Designing an antibody against a Cytophagia nucleotidyltransferase domain-containing protein

Target sequence: MTDVQAIIELAKDKLVAVYHPLAIYLFGSYAWGEPNKYSDLDFMIIVNDEDELERPESYRGYEALFGLKMATDLLINRKSDFIKRSLHRSTLHYKIYKEGIKLYGDI

Starting antibody, with heavy and light chains each numbered sequentially: VH: QVQLQQSGPELEKPGASVKISCKASGYSFIYNIMNWVKQSHGKSLEWIGLIRAGNDKTSYNQKFRGKATLTVDKSSSTAYMDLLSLTSEDSAVYFCARSDLEDLGLAYWGSGTPVTVSS VL: DIELTQSPAIMSASPGEKVTMTCSASSSVNNMHWYQQKSGTSPKRWIYDTSSLASGVPGRFSGSGSGNSYSLTISSVEAEDDATYYCQQKKDNISTFGSGTKVEIK

Co-folded model of the target and the binder:
Amino acid sequence: MTDVQAIIELAKDKLVAVYHPLAIYLFGSYAWGEPNKYSDLDFMIIVNDEDELERPESYRGYEALFGLKMATDLLINRKSDFIKRSLHRSTLHYKIYKEGIKLYGDI
Amino acid sequence: QVQLQQSGPELEKPGASVKISCKASGYSFIYNIMNWVKQSHGKSLEWIGLIRAGNDKTSYNQKFRGKATLTVDKSSSTAYMDLLSLTSEDSAVYFCARSDLEDLGLAYWGSGTPVTVSS
Amino acid sequence: DIELTQSPAIMSASPGEKVTMTCSASSSVNNMHWYQQKSGTSPKRWIYDTSSLASGVPGRFSGSGSGNSYSLTISSVEAEDDATYYCQQKKDNISTFGSGTKVEIK
């Protein structure tokens, strides 16, 4: 397992512990592009519609990932919102659903 | 220890198709970017294309579009290459080779699958 | 597609000699990888990310370059270095190999 893959797995485990999500996707350059040493790790975290989320929704995620050796970008969506947006071919959500790497769970 | 086990030699007639397999072990398959490389006897290496096991996204050398089709089966950690409408020019050794999410080259190589197309 | 031109195509060297081979890209690339292939075997990653040696590669090998010009140098060749060396790059999810430099040790 490479250093980047180990970092991705560690981040995924921490995010699962924080959000107890339905699914987590890796997106952005590490999923579909040309990453370099300055590229962020981009995560979409999909939670139950009924989940109570403290605002801003990503704060707990960033706190849990403090000290991770790579910068991260976190998006949190409720399942219904993610699915609705992913139906429109021009959205990032569509691209994540079609070309993202599913690290955890299923929707 | 990462290993790539390729299917055995193929002998085919012109016009036939062949499907070559490459089973990966010792590593998480969803991070695998499987590359396929052609080497005709006594010739240089020629990149055919790649497939990202995590999302099935493919990229092809333009010369091989319509000739090669790349797929993966996550449940068996196996990558496949289909070669269509074989001609004698398709006779070669075909390698699978793994790269990772970062571009650090092709770290692991299969032993190659010889394909011979004879009249 | 980015073309990689390797030079020379074939070279001979005696043990102890310094050899340098080049890989020129038709347009700028971010890095270059190198593979050693001995007859009848699979290629092996030899140098990656321009200058990093793969595991088990002797210290007499080095890689350098930037933009569209890259090289592999063997500071003092040994008989076991008799092989073909290929450069390779990846940009925009399209990869290309150079045509190879065959090194013959006499």

Every structure and binding effect described here is computed rather than measured.

1. Problem: How do heavy I30L and R52Y rate as a modification? Solution: Very harmful, most likely. Heavy Arg52 lies against target Trp32 and hydrogen-bonds to the Gly33 backbone, while heavy Ile30 only grazes the target. The variant cannot be placed reliably. Losing the arginine's bond may matter, but neither swap is tested alone.

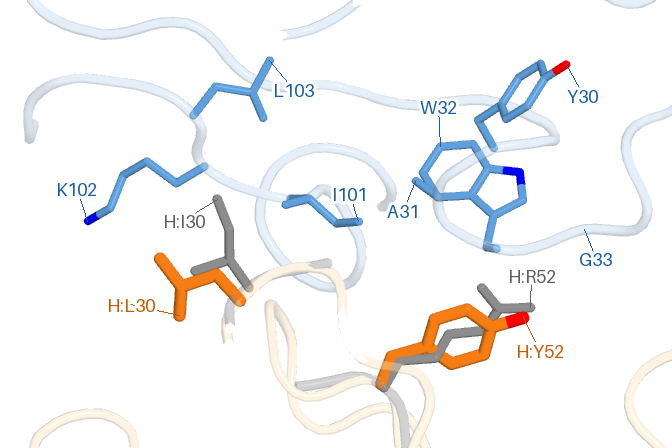
Heavy R52Y and I30L overlaid on the earlier pose near target Trp32, Gly33 and Ile101, with old side chains gray, new ones orange and target residues blue. Throughout, dashed lines are the polar contacts of just the one model drawn; the text counts only contacts that most of the models share.

2. Problem: Does binding get worse or better with heavy Y31F and light N93D? Solution: Worse, the prediction says. Phenylalanine keeps tyrosine's packing on target Gln5, Ile8 and Leu103 but lacks the hydroxyl to bond with Glu9. Light Asp93 loses asparagine's hydrogen bonds to target Trp32 and Glu34, perhaps repelled by that glutamate. Heavy Arg52 also comes off Trp32.

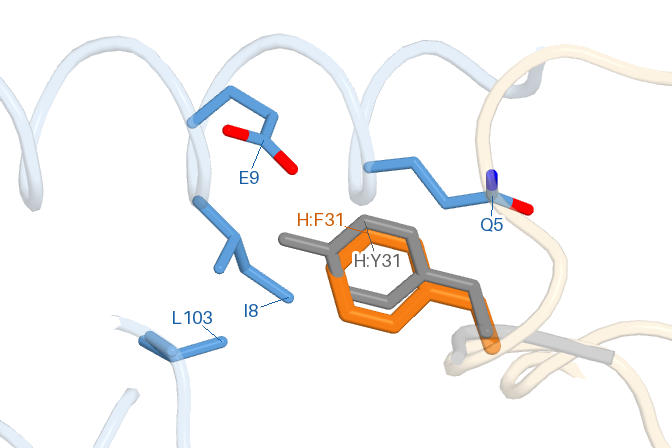
Heavy Y31F beside target Gln5, Ile8, Glu9 and Leu103.

3. Problem: Is heavy G54D with light D92L worth synthesizing for tighter binding? Solution: No, it is predicted to bind far worse. Heavy Gly54 skims target Gly100 and Ile101, where a side chain might not fit, and light Asp92 makes a backbone hydrogen bond to target Glu34. No dependable complex emerges after the swaps.

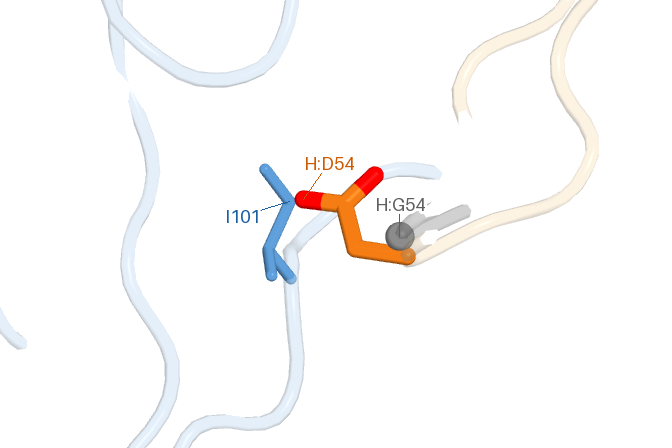
Heavy G54D overlaid on the earlier pose beside target Ile101.

4. Problem: Would heavy E102L leave binding unaffected? Solution: No, predicted binding rises sharply. In CDR-H3, glutamate rests on target Val4 and Tyr30; leucine keeps both and adds Pro35 and Asn36. This largely nonpolar patch probably prefers a hydrocarbon to a charge that must shed water. Although light Asn93 loses its bond to target Trp32, the variant becomes the incumbent.

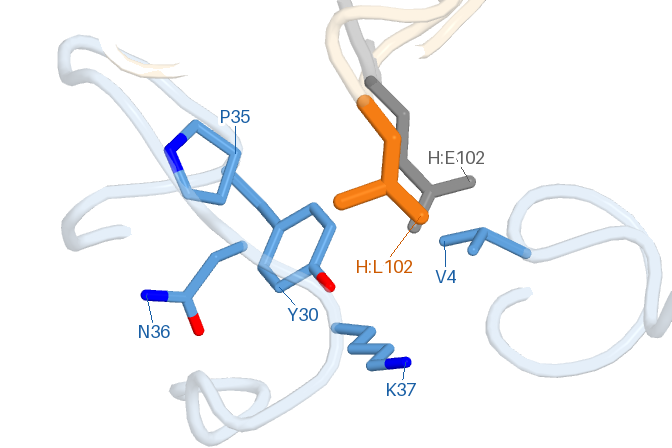
Heavy E102L among target Val4, Tyr30, Pro35 and Asn36.

5. Problem: How does heavy L102F rate? Solution: Very harmful, most likely. Phenylalanine touches the same target residues as leucine, so the contacts don't explain the drop. A rigid ring may fit less well than a smaller, branched chain. Leucine stays.

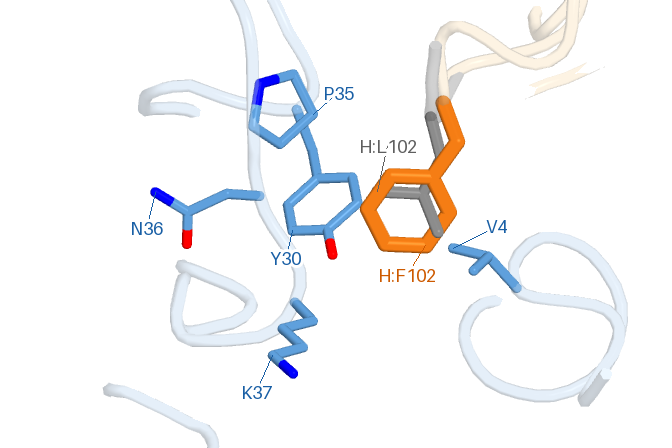
Heavy L102F among target Val4, Tyr30, Pro35 and Asn36.

6. Problem: Is binding worse or better with heavy L101K and light D92I? Solution: Far worse, by the prediction. Heavy Leu101 rests on target Tyr30, while light Asp92 now only brushes target Glu34. The variant's placement is uncertain, possibly because lysine brings charge to a nonpolar contact.

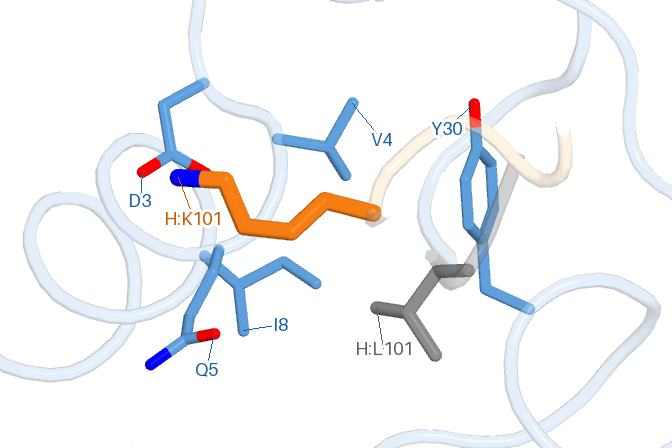
Heavy L101K overlaid on the earlier pose near target Val4, Ile8 and Tyr30.

7. Problem: Is heavy S28I with G54R worth making? Solution: No, expect much weaker binding. Heavy Ser28 has no lasting target contact, while arginine adds considerable bulk where heavy Gly54 passes target Gly100 and Ile101. Crowding could explain why no convincing binding mode appears.

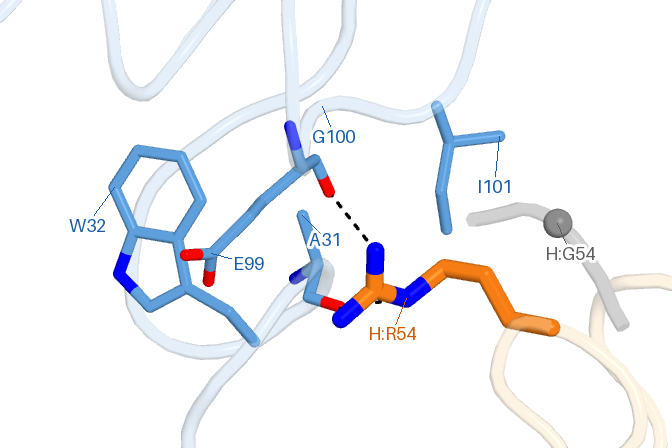
Heavy G54R near target Glu99, Gly100 and Ile101.

8. Problem: Would heavy Y31L and light N93Q leave binding unchanged? Solution: No, predicted binding improves. Heavy Leu31 keeps target Gln5 and Ile8, trading Glu9 and Leu103 for Ile101, so the Glu9 hydrogen bond appears dispensable. Light Gln93, longer than asparagine, keeps the backbone bond to target Glu34 and adds packing there. Either could drive the gain, and both join the incumbent.

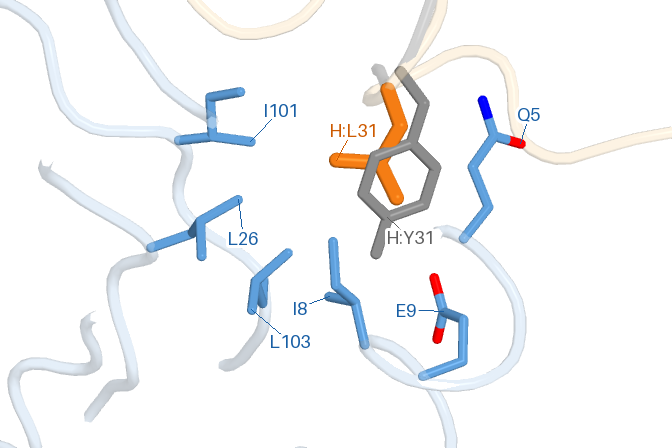
Heavy Y31L beside target Gln5, Ile8, Glu9 and Ile101.

9. Problem: How do heavy Y27I and K57E rate? Solution: Very harmful, most likely. Heavy position 27 grazes target Gln5 before and after. Heavy Lys57 forms a salt bridge with target Glu99, whereas glutamate loses that partner and only skims Ala31 and Trp32, plausibly through like-charge repulsion. New packing by heavy Leu101 on target Val4 and Gln5 does not compensate.

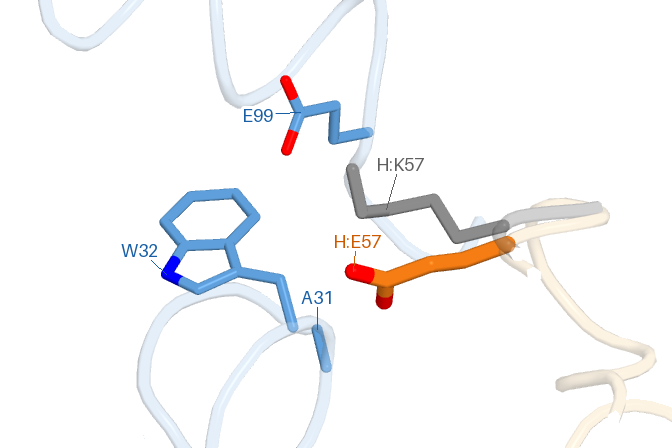
Heavy K57E near target Ala31, Trp32 and Glu99.

10. Problem: Does heavy L101R make binding worse or better? Solution: Far worse, most likely. Replacing the leucine against target Tyr30 is enough to leave the complex unresolved. Together with the lysine variant, this suggests the spot tolerates positive charge poorly.

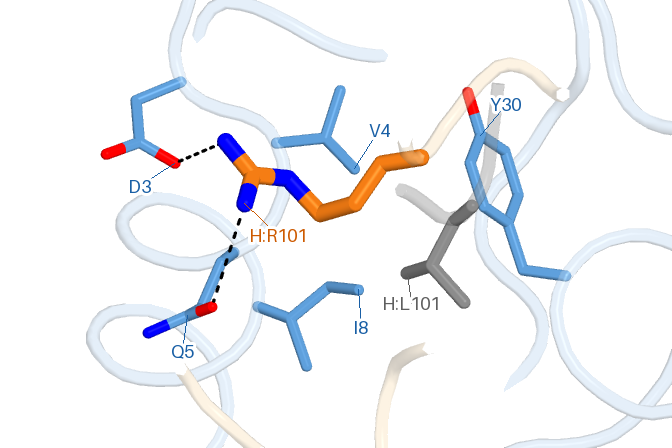
Heavy L101R near target Val4, Ile8 and Tyr30.

11. Problem: Is heavy L102S with light I94P worth synthesizing? Solution: No, it probably binds far worse. Small, polar serine is unlikely to cover leucine's patch of target Val4, Tyr30 and Pro35 through Lys37. Light Ile94 makes no stable contact, but proline could reshape its loop. The variant finds no trustworthy position.

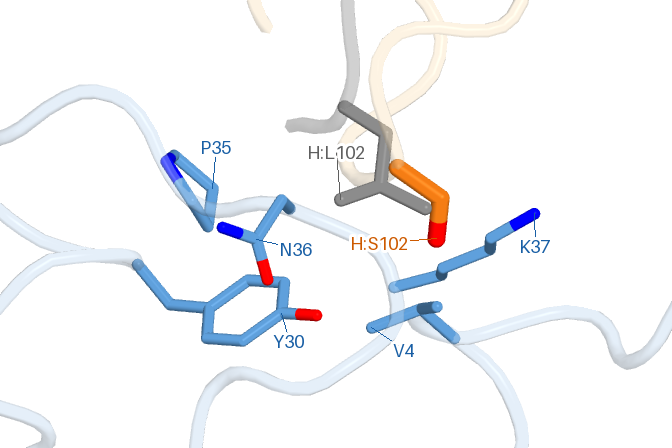
Heavy L102S among target Val4, Tyr30, Pro35 and Lys37.

12. Problem: Would heavy N32S leave binding unaffected? Solution: Yes, essentially, in the prediction. Asparagine has no steady partner, and serine merely brushes target Gln5. Heavy Asp100 also ends up near the like-charged target Asp3. The incumbent stands.

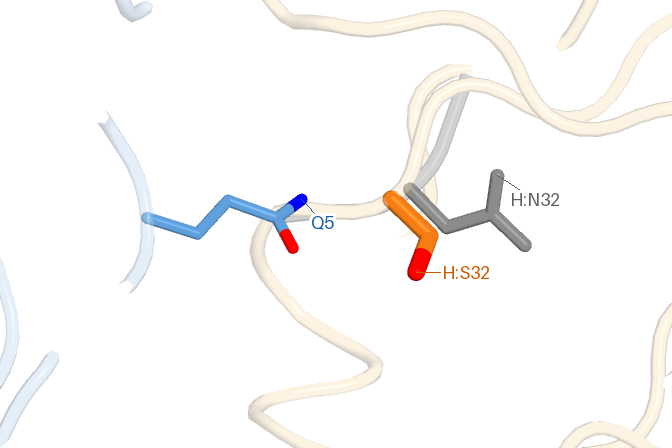
Heavy N32S near target Gln5.

13. Problem: How do heavy K57I and L101M rate? Solution: Beneficial, most likely. Heavy Ile57 gives up the salt bridge but still packs against target Glu99 and adds Trp32. Flexible, nonpolar heavy Met101 keeps target Tyr30 and reaches Ile8. Broader hydrophobic contact may outweigh the lost charge pair, though the swaps' shares are unknown. Both are carried forward.

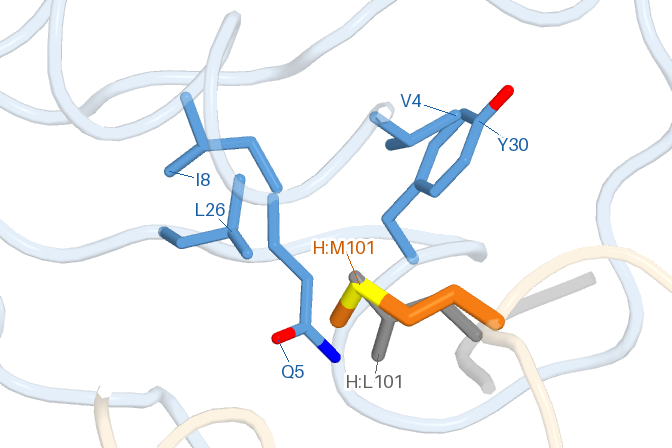
Heavy L101M near target Ile8, Leu26 and Tyr30.

14. Problem: Is binding worse or better with heavy Y27V and G54N? Solution: Far worse, most likely. Heavy Tyr27 has only glancing contact with target Gln5, as heavy Gly54 does with target Gly100 and Ile101, yet the variant cannot be docked convincingly. Tight space or an altered loop shape may be responsible.

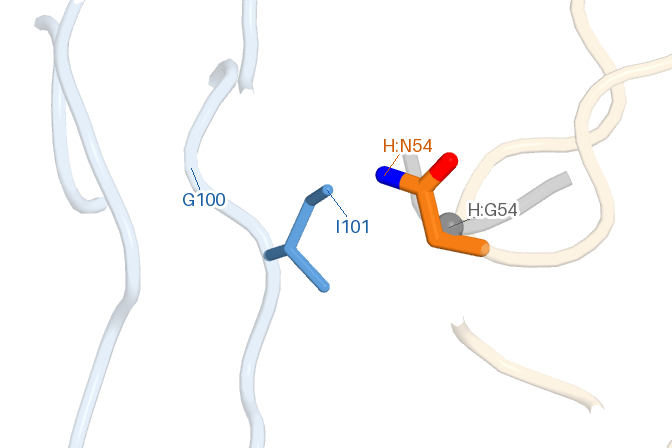
Heavy G54N beside target Gly100 and Ile101.

15. Problem: Is heavy N32S and R98G with light N31S and M32I worth making? Solution: Yes, predicted binding improves. Heavy position 32 still just grazes target Gln5, and the other sites make no steady contact before or after. Elsewhere, heavy Ser28 gains packing and a backbone hydrogen bond with target Gln5, while heavy Met101 loses target Ile8. The effect seems indirect, perhaps through loop positioning, and no single swap can be credited. This is the new incumbent.

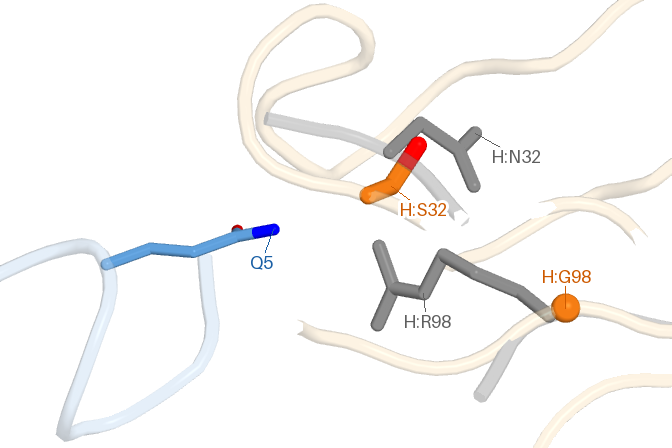
Heavy R98G and N32S with target Gln5.

16. Problem: Would heavy L31A, R52V, I57V and L102F leave binding unaffected? Solution: No, predicted binding collapses. The first three shorten side chains lying against the target, Leu31 on Gln5, Ile8 and Leu103, and both Arg52 and Ile57 on Trp32. The last repeats a swap that fared badly alone. No reliable complex remains to apportion blame.

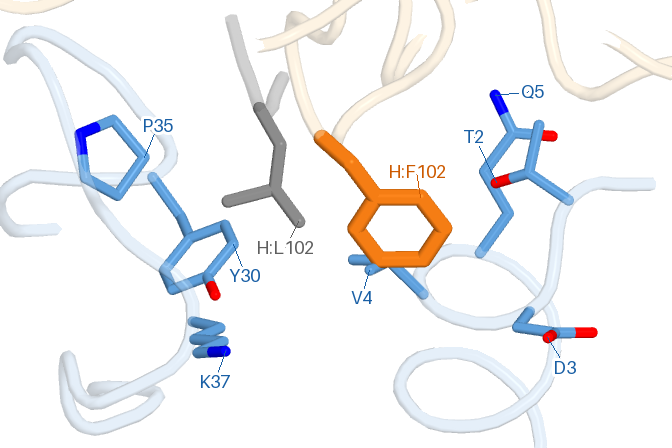
Heavy L102F overlaid on the earlier pose near target Val4, Tyr30 and Pro35.

17. Problem: How do heavy G54L and I57T rate? Solution: Very harmful, most likely. Leucine adds bulk beside target Gly100 and Ile101, while threonine offers less hydrophobic surface than isoleucine to target Trp32 and Glu99. Either might explain why the variant has no credible placement.

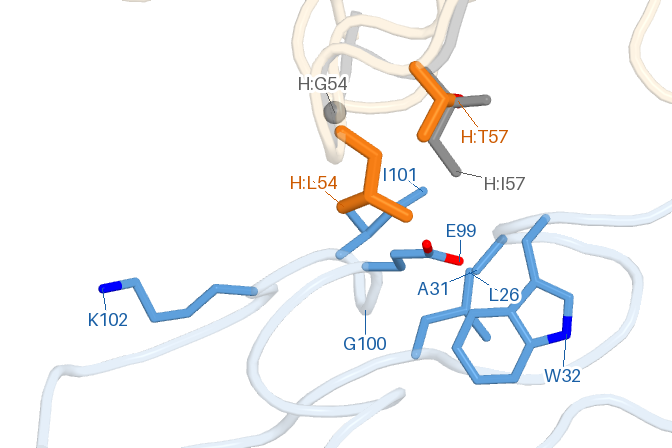
Heavy G54L and I57T overlaid on the earlier pose near target Trp32, Glu99, Gly100 and Ile101.

The best design is variant 15, with a confidently modelled interface and far better predicted binding than the start. It carries heavy Y31L, N32S, K57I, R98G, L101M and E102L, plus light N31S, M32I and N93Q.

Final sequence: VH: QVQLQQSGPELEKPGASVKISCKASGYSFILSIMNWVKQSHGKSLEWIGLIRAGNDITSYNQKFRGKATLTVDKSSSTAYMDLLSLTSEDSAVYFCAGSDMLDLGLAYWGSGTPVTVSS VL: DIELTQSPAIMSASPGEKVTMTCSASSSVNSIHWYQQKSGTSPKRWIYDTSSLASGVPGRFSGSGSGNSYSLTISSVEAEDDATYYCQQKKDQISTFGSGTKVEIK

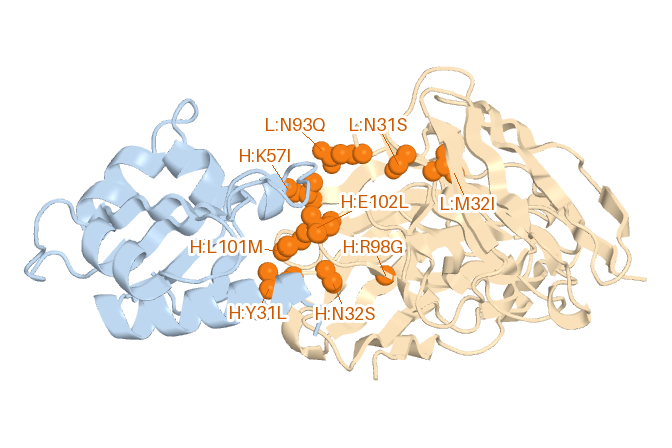
The whole final complex, with the target pale blue, the binder pale orange and side chains that differ from the start as orange spheres.

What does this target want? The predictions favor nonpolar, non-aromatic side chains around target Tyr30. The clearest case is heavy Leu102, which also covers target Val4, Pro35 and Asn36. Heavy Met101 sits on target Leu26 and Tyr30. With support only from paired swaps, they also favor heavy Leu31 against target Gln5, Ile8 and Leu103, heavy Ile57 against target Trp32 and Glu99, and light Gln93 against target Glu34.

Polar contacts complete the modelled interface. Heavy Arg52 bonds to the backbone of target Gly33, heavy Asn55 to those of target Ala31 and Glu99, and heavy Asp100 to target Thr2. Backbone bonds tie heavy Gly26, Ser28 and Leu31 to target Met1 and Gln5, and light Asp92 and Gln93 to target Glu34.

The predictions argue against positive charge at heavy 101 and against glutamate or phenylalanine at heavy 102. Less conclusively, they disfavor serine at heavy 102, acids at heavy 57 or light 93, and replacing heavy Arg52. They also favor keeping heavy Gly54, since every variant that replaces it fares far worse, though always alongside another swap.